# Fitting an antibody to an FeS cluster biogenesis domain

How does an antibody hold a surface that mixes oily side chains with amides and carboxylates? Covering the oily parts is usually favorable, but every polar group taken out of water needs a new partner. That is the problem at this site on an FeS cluster biogenesis domain-containing protein.

Here is the target: MLTMTENAILVIRDLANQQDVAEAGGLRIAADTDAGSLSIELVEQPIQGDQVVDNQGARIFLDSDAAELLNDTSMDATVDDEGIVQFGFTEQE

And here is our starting antibody Fv: VH: QVQLQESGPGLVKPSQTLSLTCSFSGFSSSSKFYKWGWIRQPSGKGLEWLAYIIYSGSTNYNPSLKSRLTISKDTSKNQVSLKITSVTAADTAVYFCARREIVFREYWGQGTLVTVSS VL: DIQMTQSTSSLSASVGDRVTITCRASQRISDFLAWYQQKPGKAVKLLIYYASRLHSGVPSRFSGSGSGTDYTLTISSLQQEDFATYFCQQNLNPYWTFGQGTKLEIK

The predicted pose of the binder on its target:
């Protein structure tokens, strides 16, 4: 199951708050397996069939492909000097 | 270098509309996760939040003042503005603009005094 | 509407004292709580965010604690420069509200 670092929890909660996303909303991650990429966006609620990961009110919604791809992964987030959010994924130890 | 500067009329007569502008520079054009807010402080009193506007243009207002307030932004001019209609002596205060980004990066202006006087 | 109450409007203390300032929210605010310092004639300065996180450049003698509706700012060893007014602020959507402030006076 995808896990979140403490920084990821803080950043995801703050993103939702900053953009007035509902408390049930969160960050949706979808995999485009043909392009070999992930899409990440703020949403007001999950889509039917999404896996929901919730840690301390930081919510991630994963489509089935993303849930499989990120199963043994830890998500981190940082904010650079220009205020731009960067997400990173590493294997769980 | 990040800079914020409030500007306003200094003196406004009762019943008129108070217009304030916050001019800013030094923020990345790629930054989208922010709120621009206006806060005021009457002399010797506490801080009162007035309004904020987010990247999408969505706005929120202090409910006790909502009918008199309008916040707007003009990204092409790097400005955020506040209007307060039908002012009275109770609107005499120092007015601050502030920007809050994620992970509580906050920037405050130094404030501009507005006096409402007949 | 979420109201923030600082029950103490002023405190007197000596340099070296441990000082505690409290703030209560009218409903749970999920740690969306900040503490600000304001010196006379100056702009406000952020001290603590997310209830307990120390803002960059703020001395380690400042700390924040609490959860739910009850929050506390602590100064572990008061310094001369800490003479100021302290405000709490909740910033849970869609509202931002400030407490009335607590003026810290040095004896």
């Amino acid at each position: 199951m995808l896990t979140m670092t403490e920084n990821a929890i803080l950043v995801i909660r703050d993103l939702a708050n900053q953009q007035d996303v509902a408390e049930a909303g969160g960050l949706r991650i979808a995999a485009d397996t043909d392009a070999g990429s992930l899409s990440i966006e703020l949403v007001e609620q999950p889509i039917q069939g999404d896996q929901v990961v919730d840690n301390q009110g930081a919510r991630i919604f994963l489509d089935s492909d993303a849930a499989e791809l990120l199963n043994d992964t830890s998500m981190d987030a940082t904010v650079d000097d220009e205020g731009i959010v960067q997400f990173g994924f590493t294997e769980q130890e | 270098q990040v800079q914020l500067q409030e500007s306003g009329p200094g003196l406004v007569k009762p019943s008129q509309t108070l217009s304030l502008t916050c001019s800013f520079s030094g923020f990345s054009s790629s930054s989208k996760f922010y709120k621009w807010g206006w806060i005021r402080q009457p002399s010797g009193k506490g801080l009162e939040w007035l309004a904020y506007i987010i990247y999408s243009g969505s706005t929120n207002y202090n409910p006790s003042l909502k009918s008199r307030l309008t916040i707007s932004k003009d990204t092409s001019k790097n400005q955020v503005s506040l209007k307060i209609t039908s002012v009275t002596a109770a609107d005499t205060a120092v007015y601050f603009c502030a920007r809050r980004e994620i992970v509580f990066r906050e920037y405050w202006g130094q404030g501009t005094l507005v006096t409402v006087s007949s | 509407d979420i109201q923030m109450t600082q029950s103490t409007s002023s405190l007197s203390a000596s340099v070296g004292d441990r000082v505690t300032i409290t703030c209560r929210a009218s409903q749970r605010i999920s740690d969306f709580l900040a503490w600000y310092q304001q010196k006379p004639g100056k702009a406000v300065k952020l001290l603590i965010y997310y209830a307990s996180r120390l803002h960059s450049g703020v001395p380690s003698r400042f700390s924040g604690s609490g959860s739910g509706t009850d929050y506390t700012l602590t100064i572990s060893s008061l310094q001369q420069e800490d003479f100021a007014t302290y405000f709490c602020q909740q910033n849970l959507n869609p509202y931002w509200t400030f407490g009335q402030g607590t003026k810290l006076e040095i004896k």

Every structure and binding outcome here is computed, with nothing measured. H: and L: mark the heavy and light chains, each numbered sequentially, and target residues have no prefix.

At the start, CDR-H3 lies against a target helix and the strand residues V79 and V85. H:K35, H:Y52 and H:N60 gather around D20, in the loop after that helix. We compare each mutant with the parent, meaning the best design so far.

## V to L at position H:103, F to Y at L:32, R to Y at L:53

This mutant is predicted to bind more tightly. In CDR-H3, the longer leucine keeps valine's contacts with L10, V79 and D14 and also reaches V11. L:Y32 adds R13 to its packing against N17. L:Y53 trades a salt bridge with E6 for a hydrogen bond and leans on L10.

Fuller coverage of the helix may explain the gain, though we cannot credit any one swap. All three carry forward.

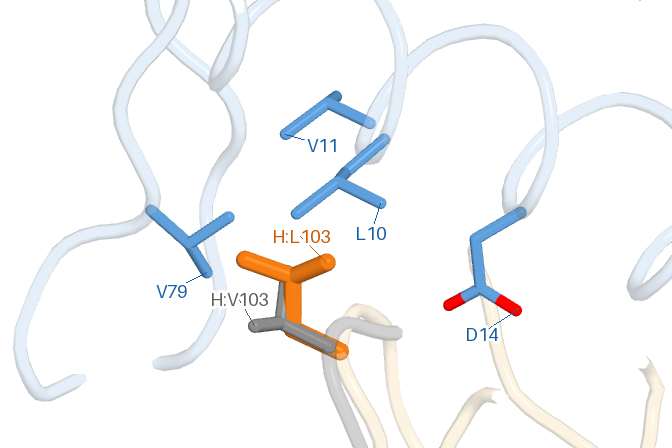
V to L at H:103 beside L10, V11, D14 and V79, with the old side chain gray, the new one orange and target residues blue. In every panel, a dashed line is a polar contact in that particular model; the description keeps to bonds found in a majority of the models.

## K to R at position H:35, L to P at H:103, N to S at L:93

Predicted binding is far weaker, with no reliable pose to inspect. In the parent, H:K35 pairs with D20, L:N93 touches N17, D20 and V21, and the H:L103 backbone hydrogen-bonds to D14. Proline has no backbone NH and could break that bond, but any of these swaps may contribute.

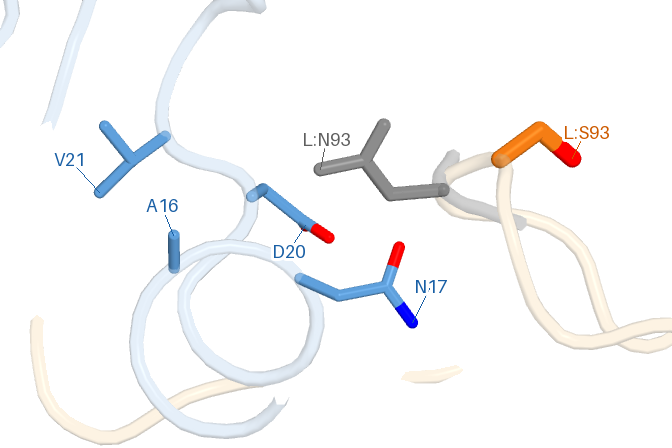
N to S at L:93, overlaid on the parent's pose near A16, N17, D20 and V21.

## R to K at position H:100, Y to N at L:53, N to S at L:93

These swaps are predicted to weaken binding greatly, and the antibody's placement is uncertain. The smaller light-chain residues might give up tyrosine's packing on L10 and asparagine's fit around N17 and D20. We cannot separate that from the change at H:100, whose backbone bonds to Q18 in the parent.

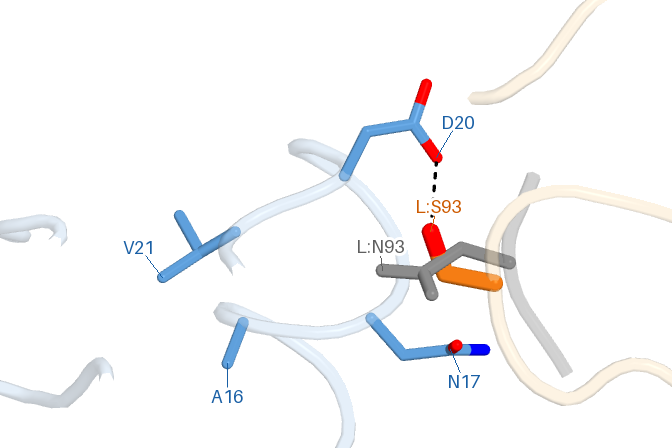
N to S at L:93, with A16, N17, D20 and V21.

## L to Y at position L:92

Tyrosine here is predicted to strengthen binding. Leucine in this CDR-L3 position only grazes N17, whereas tyrosine hydrogen-bonds to E23, plausibly because its ring carries a hydroxyl out to the carboxylate.

Elsewhere, H:L103 gains packing on D14 and L:N91 a hydrogen bond to N17. In exchange, H:S28 leaves E82, H:I102 leaves Q18, and L:N93 loses its backbone bond to N17. This mutant becomes the parent.

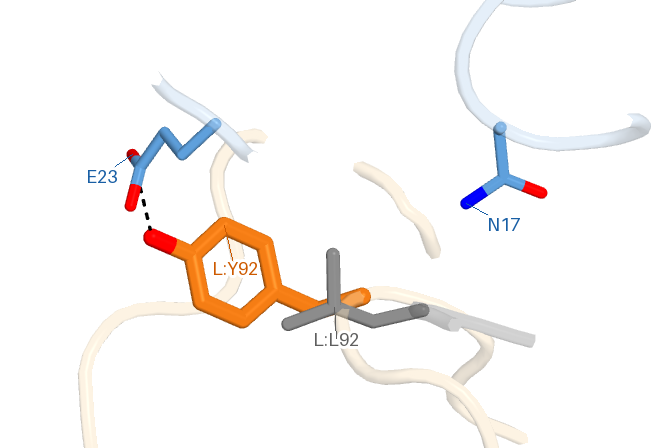
L to Y at L:92, with N17 and E23.

## N to I at position H:60, L to F at H:103, Y to R at L:53

This combination is predicted to bind far more weakly and gives no trustworthy complex. Isoleucine cannot supply asparagine's side-chain hydrogen bond to D20. Phenylalanine may fit poorly among L10, V11 and V79, and restoring arginine at L:53 removes the ring resting on L10. All of these are possible causes.

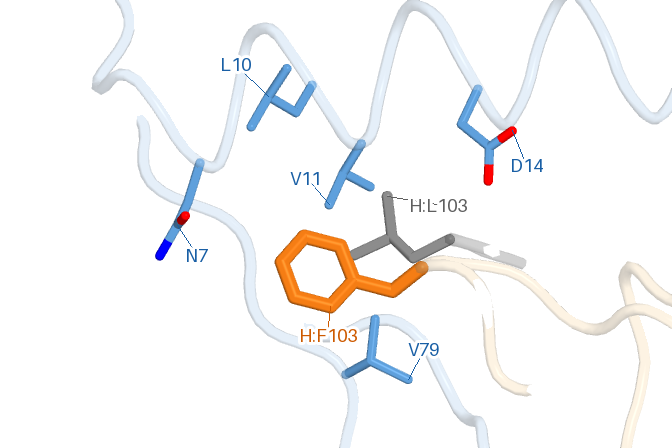
L to F at H:103 among N7, L10, V11, D14 and V79.

## K to S at position H:35

Serine alone is predicted to weaken binding sharply, leaving no dependable pose. The parent's CDR-H1 lysine hydrogen-bonds to the N17 backbone, lies along Q18 and forms a salt bridge with D20. A short, neutral side chain probably cannot do that work, so lysine stays.

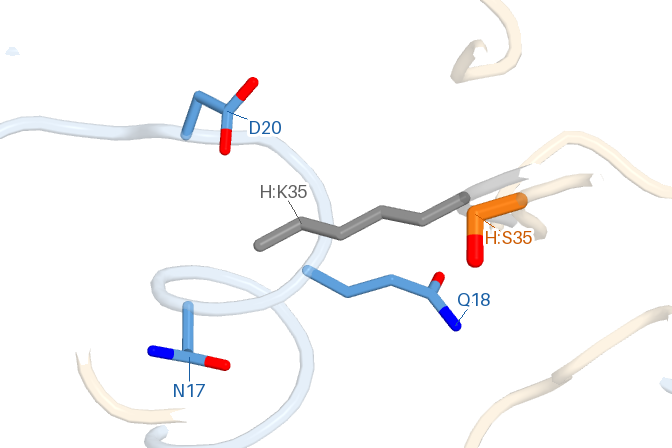
K to S at H:35, with N17, Q18 and D20.

## S to R at position H:29, R to Y at H:105, Y to H at L:50

The prediction is much weaker binding, with the geometry unresolved. In the parent, H:S29 hydrogen-bonds to E82, H:R105 bonds to the backbone of D81 and E82, and L:Y50 engages L10 and D14. Removing arginine from beside that acidic loop may hurt, as may shrinking the ring against the helix.

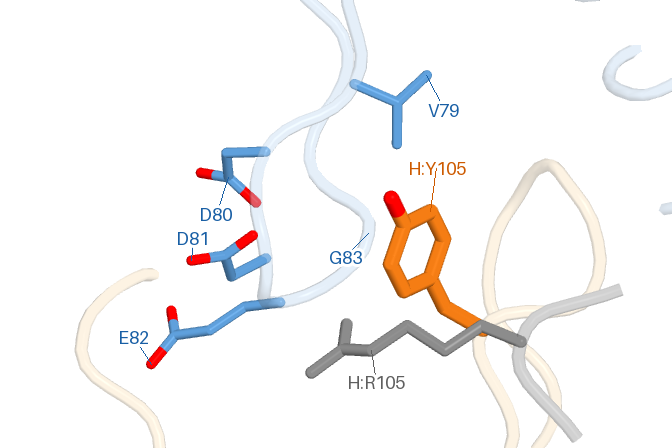
R to Y at H:105 beside the stretch from V79 to G83.

## K to R at position H:35, R to V at H:100, I to P at H:102

Together these are predicted to weaken binding severely, and no convincing pose emerges. The parent's H:I102 spans D14 and L15 on the helix and V79, G83 and V85 on the strands. Proline could reduce that packing and distort CDR-H3, although both swaps near Q18 are also suspects.

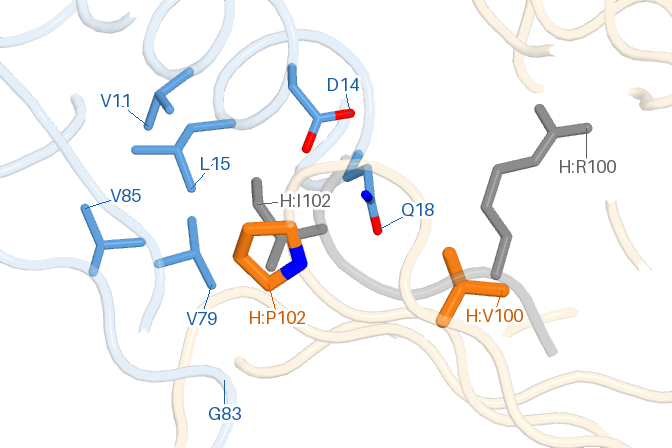
I to P at H:102 and R to V at H:100, with V11, D14, L15, Q18, V79, G83 and V85.

## K to R at position H:35

With arginine as its only swap, the mutant is predicted to bind more weakly, though the drop is smaller than with serine. The D20 salt bridge, the Q18 packing and the bond to the N17 backbone all survive, so the contacts do not explain the loss. Perhaps the broad guanidinium fits less comfortably than lysine's compact tip.

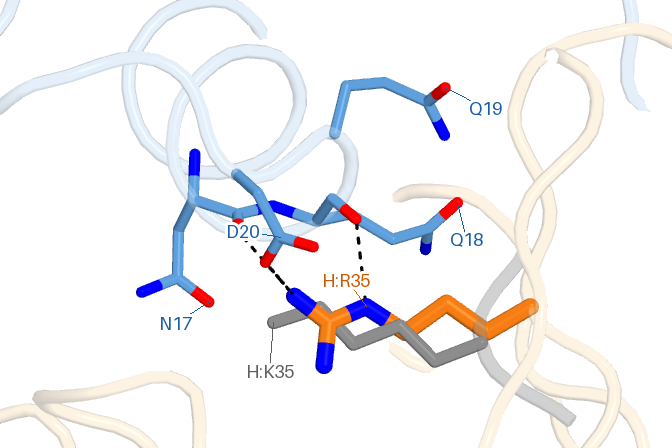
K to R at H:35, with N17, Q18, Q19 and D20.

## R to Q at position H:100

Glutamine is predicted to weaken binding greatly, and the complex cannot be placed with confidence. The parent's arginine only brushes Q18, so direct contact tells us little. It might support the shape of CDR-H3, or offer useful charge near an acidic target.

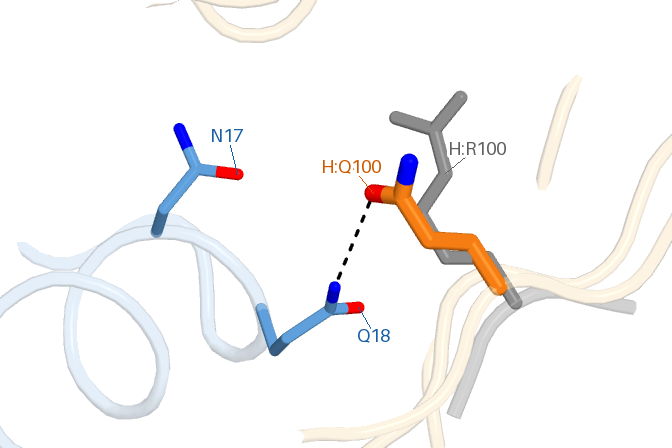
R to Q at H:100, with N17 and Q18.

## K to L at position H:35

The leucine mutant is predicted to bind far more weakly. It still rests against Q18, but the D20 salt bridge and the hydrogen bonds to N17 and Q18 disappear. The antibody also shifts, and H:L103 loses its packing on D14. Hydrocarbon alone appears unable to replace lysine.

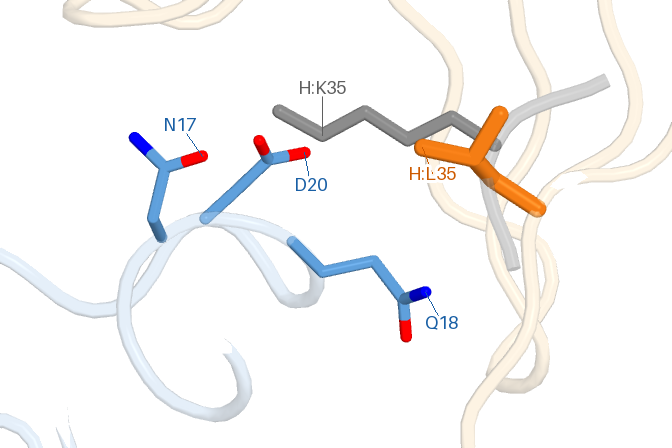
K to L at H:35, with N17, Q18 and D20.

## I to M at position H:54, R to T at H:100, L to F at H:103

Much weaker binding is predicted here. Methionine gives up isoleucine's packing on Q19. Phenylalanine keeps V11, V79 and the backbone bond to D14, but no longer packs against L10 or D14. Hydrogen bonds from H:R105 to D81 and L:Y50 to D14 also go. Threonine makes a new one to Q18, apparently too little to compensate.

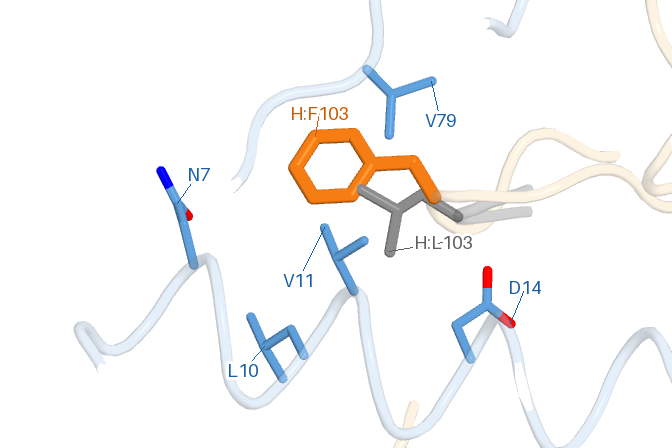
L to F at H:103, with N7, L10, V11, D14 and V79.

## Y to H at position H:52, S to R at L:30, N to H at L:91

This trio is predicted to strengthen binding. Each position keeps its hydrogen bonding: H:52 to D20, the L:30 backbone to R13, and L:91 to N17. H:H52 actually loses tyrosine's packing on D20.

The new bonds appear elsewhere, from the backbones of H:F33 and H:Y34 to Q18. CDR-H1 may be settling more closely, and added positive charge may suit this acidic target, but no swap is isolated. All three enter the parent.

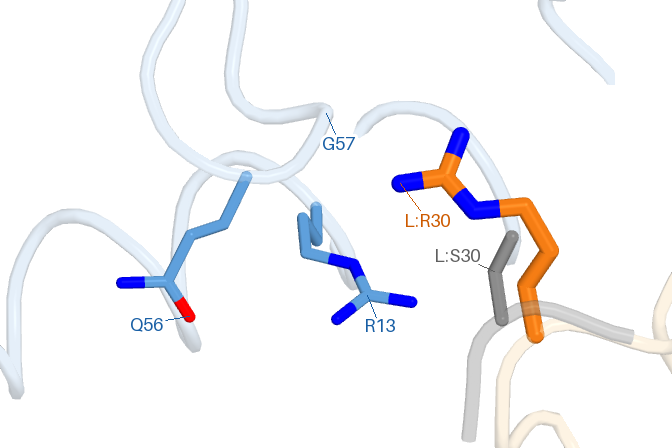
S to R at L:30, with R13, Q56 and G57.

## F to R at position H:33, K to Y at H:35, P to H at L:94

Modelled binding falls steeply, with no credible arrangement of the complex. In the parent, H:F33 covers L15 and Q19, while H:K35 and L:P94 both meet D20. The swaps plausibly put a charge beside oily L15 while taking one away from D20.

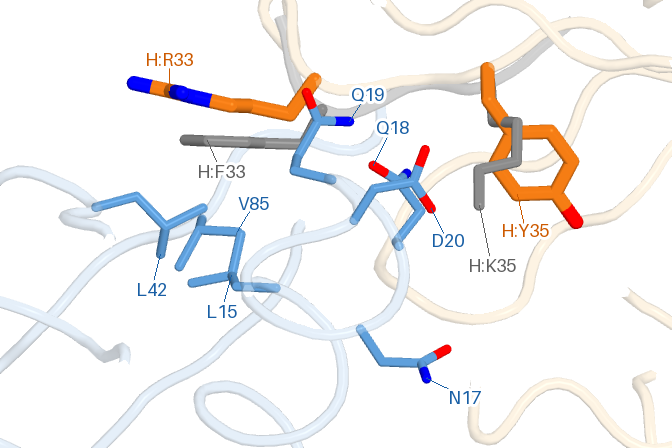
F to R at H:33 and K to Y at H:35, overlaid on the parent's pose near L15, N17 through D20, L42 and V85.

## K to N at position H:32, K to N at H:35, R to H at H:105

This mutant is predicted to bind much more weakly. Position H:32 skims Q19 either way. H:N35 bonds to the Q18 backbone but lacks the D20 salt bridge, and H:H105 touches D81 without arginine's bonds to the D80 and D81 backbone. H:F33 also trades Q19 for L42. Losing so much positive charge probably contributes.

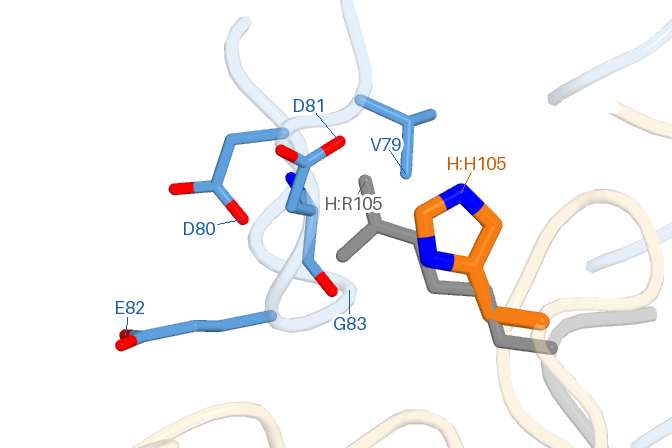
R to H at H:105 beside the stretch from V79 to G83.

## K to D at position H:35

Reversing this charge is predicted to weaken binding greatly. Aspartate hardly reaches Q18, loses the salt bridge and may repel D20. Packing grows elsewhere, with H:S30 on I84, H:F33 on V85 and H:I102 on V11, while H:L103 loses its packing on D14. The added contacts do not seem to cover the cost, and the parent stands.

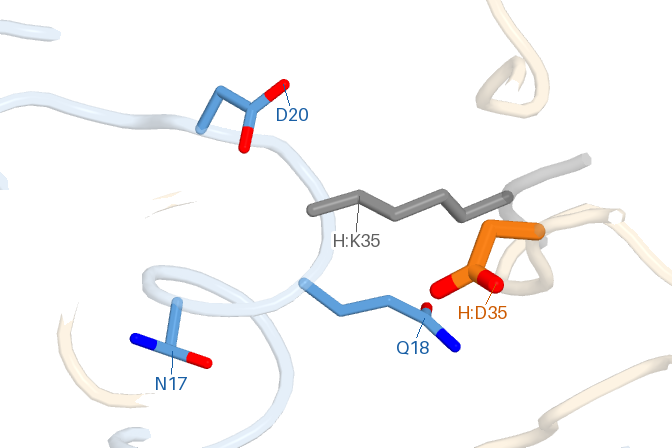
K to D at H:35, with N17, Q18 and D20.

## What this target wants from a binder

Our best design overall is: VH: QVQLQESGPGLVKPSQTLSLTCSFSGFSSSSKFYKWGWIRQPSGKGLEWLAHIIYSGSTNYNPSLKSRLTISKDTSKNQVSLKITSVTAADTAVYFCARREILFREYWGQGTLVTVSS VL: DIQMTQSTSSLSASVGDRVTITCRASQRIRDYLAWYQQKPGKAVKLLIYYASYLHSGVPSRFSGSGSGTDYTLTISSLQQEDFATYFCQQHYNPYWTFGQGTKLEIK

It carries H:H52, H:L103, L:R30, L:Y32, L:Y53, L:H91 and L:Y92. It is predicted to bind far more tightly than the start, with moderate confidence in the modelled interface.

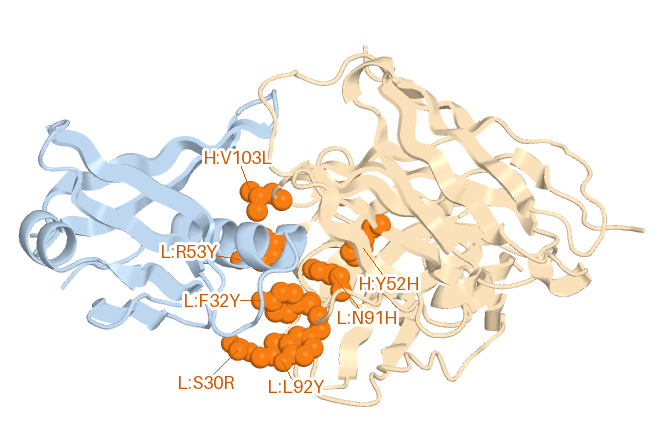
The final complex, with the target pale blue, the antibody pale orange and side chains that differ from the start as orange spheres.

Single swaps give us the clearest lessons. The predictions favor lysine at H:35, facing D20, where even arginine falls short. They favor tyrosine over leucine at L:92, within reach of E23, and arginine over glutamine at H:100, for reasons the contacts leave open.

The remaining advice rests on grouped swaps and modelled contacts. The favored design covers the oily patch of L10, V11, L15, V79 and V85 with H:F33 and the branched aliphatics H:I102 and H:L103. Tyrosines at L:32, L:50 and L:53 line the helix. Polar groups get hydrogen-bond partners: H:H52 and H:N60 for D20, L:H91 for N17, and H:R105 for the backbone of D80 and D81.

The predictions argue most strongly against neutral or acidic residues at H:35. More tentatively, they discourage proline at H:102 or H:103, phenylalanine at H:103, and giving up arginine at H:105.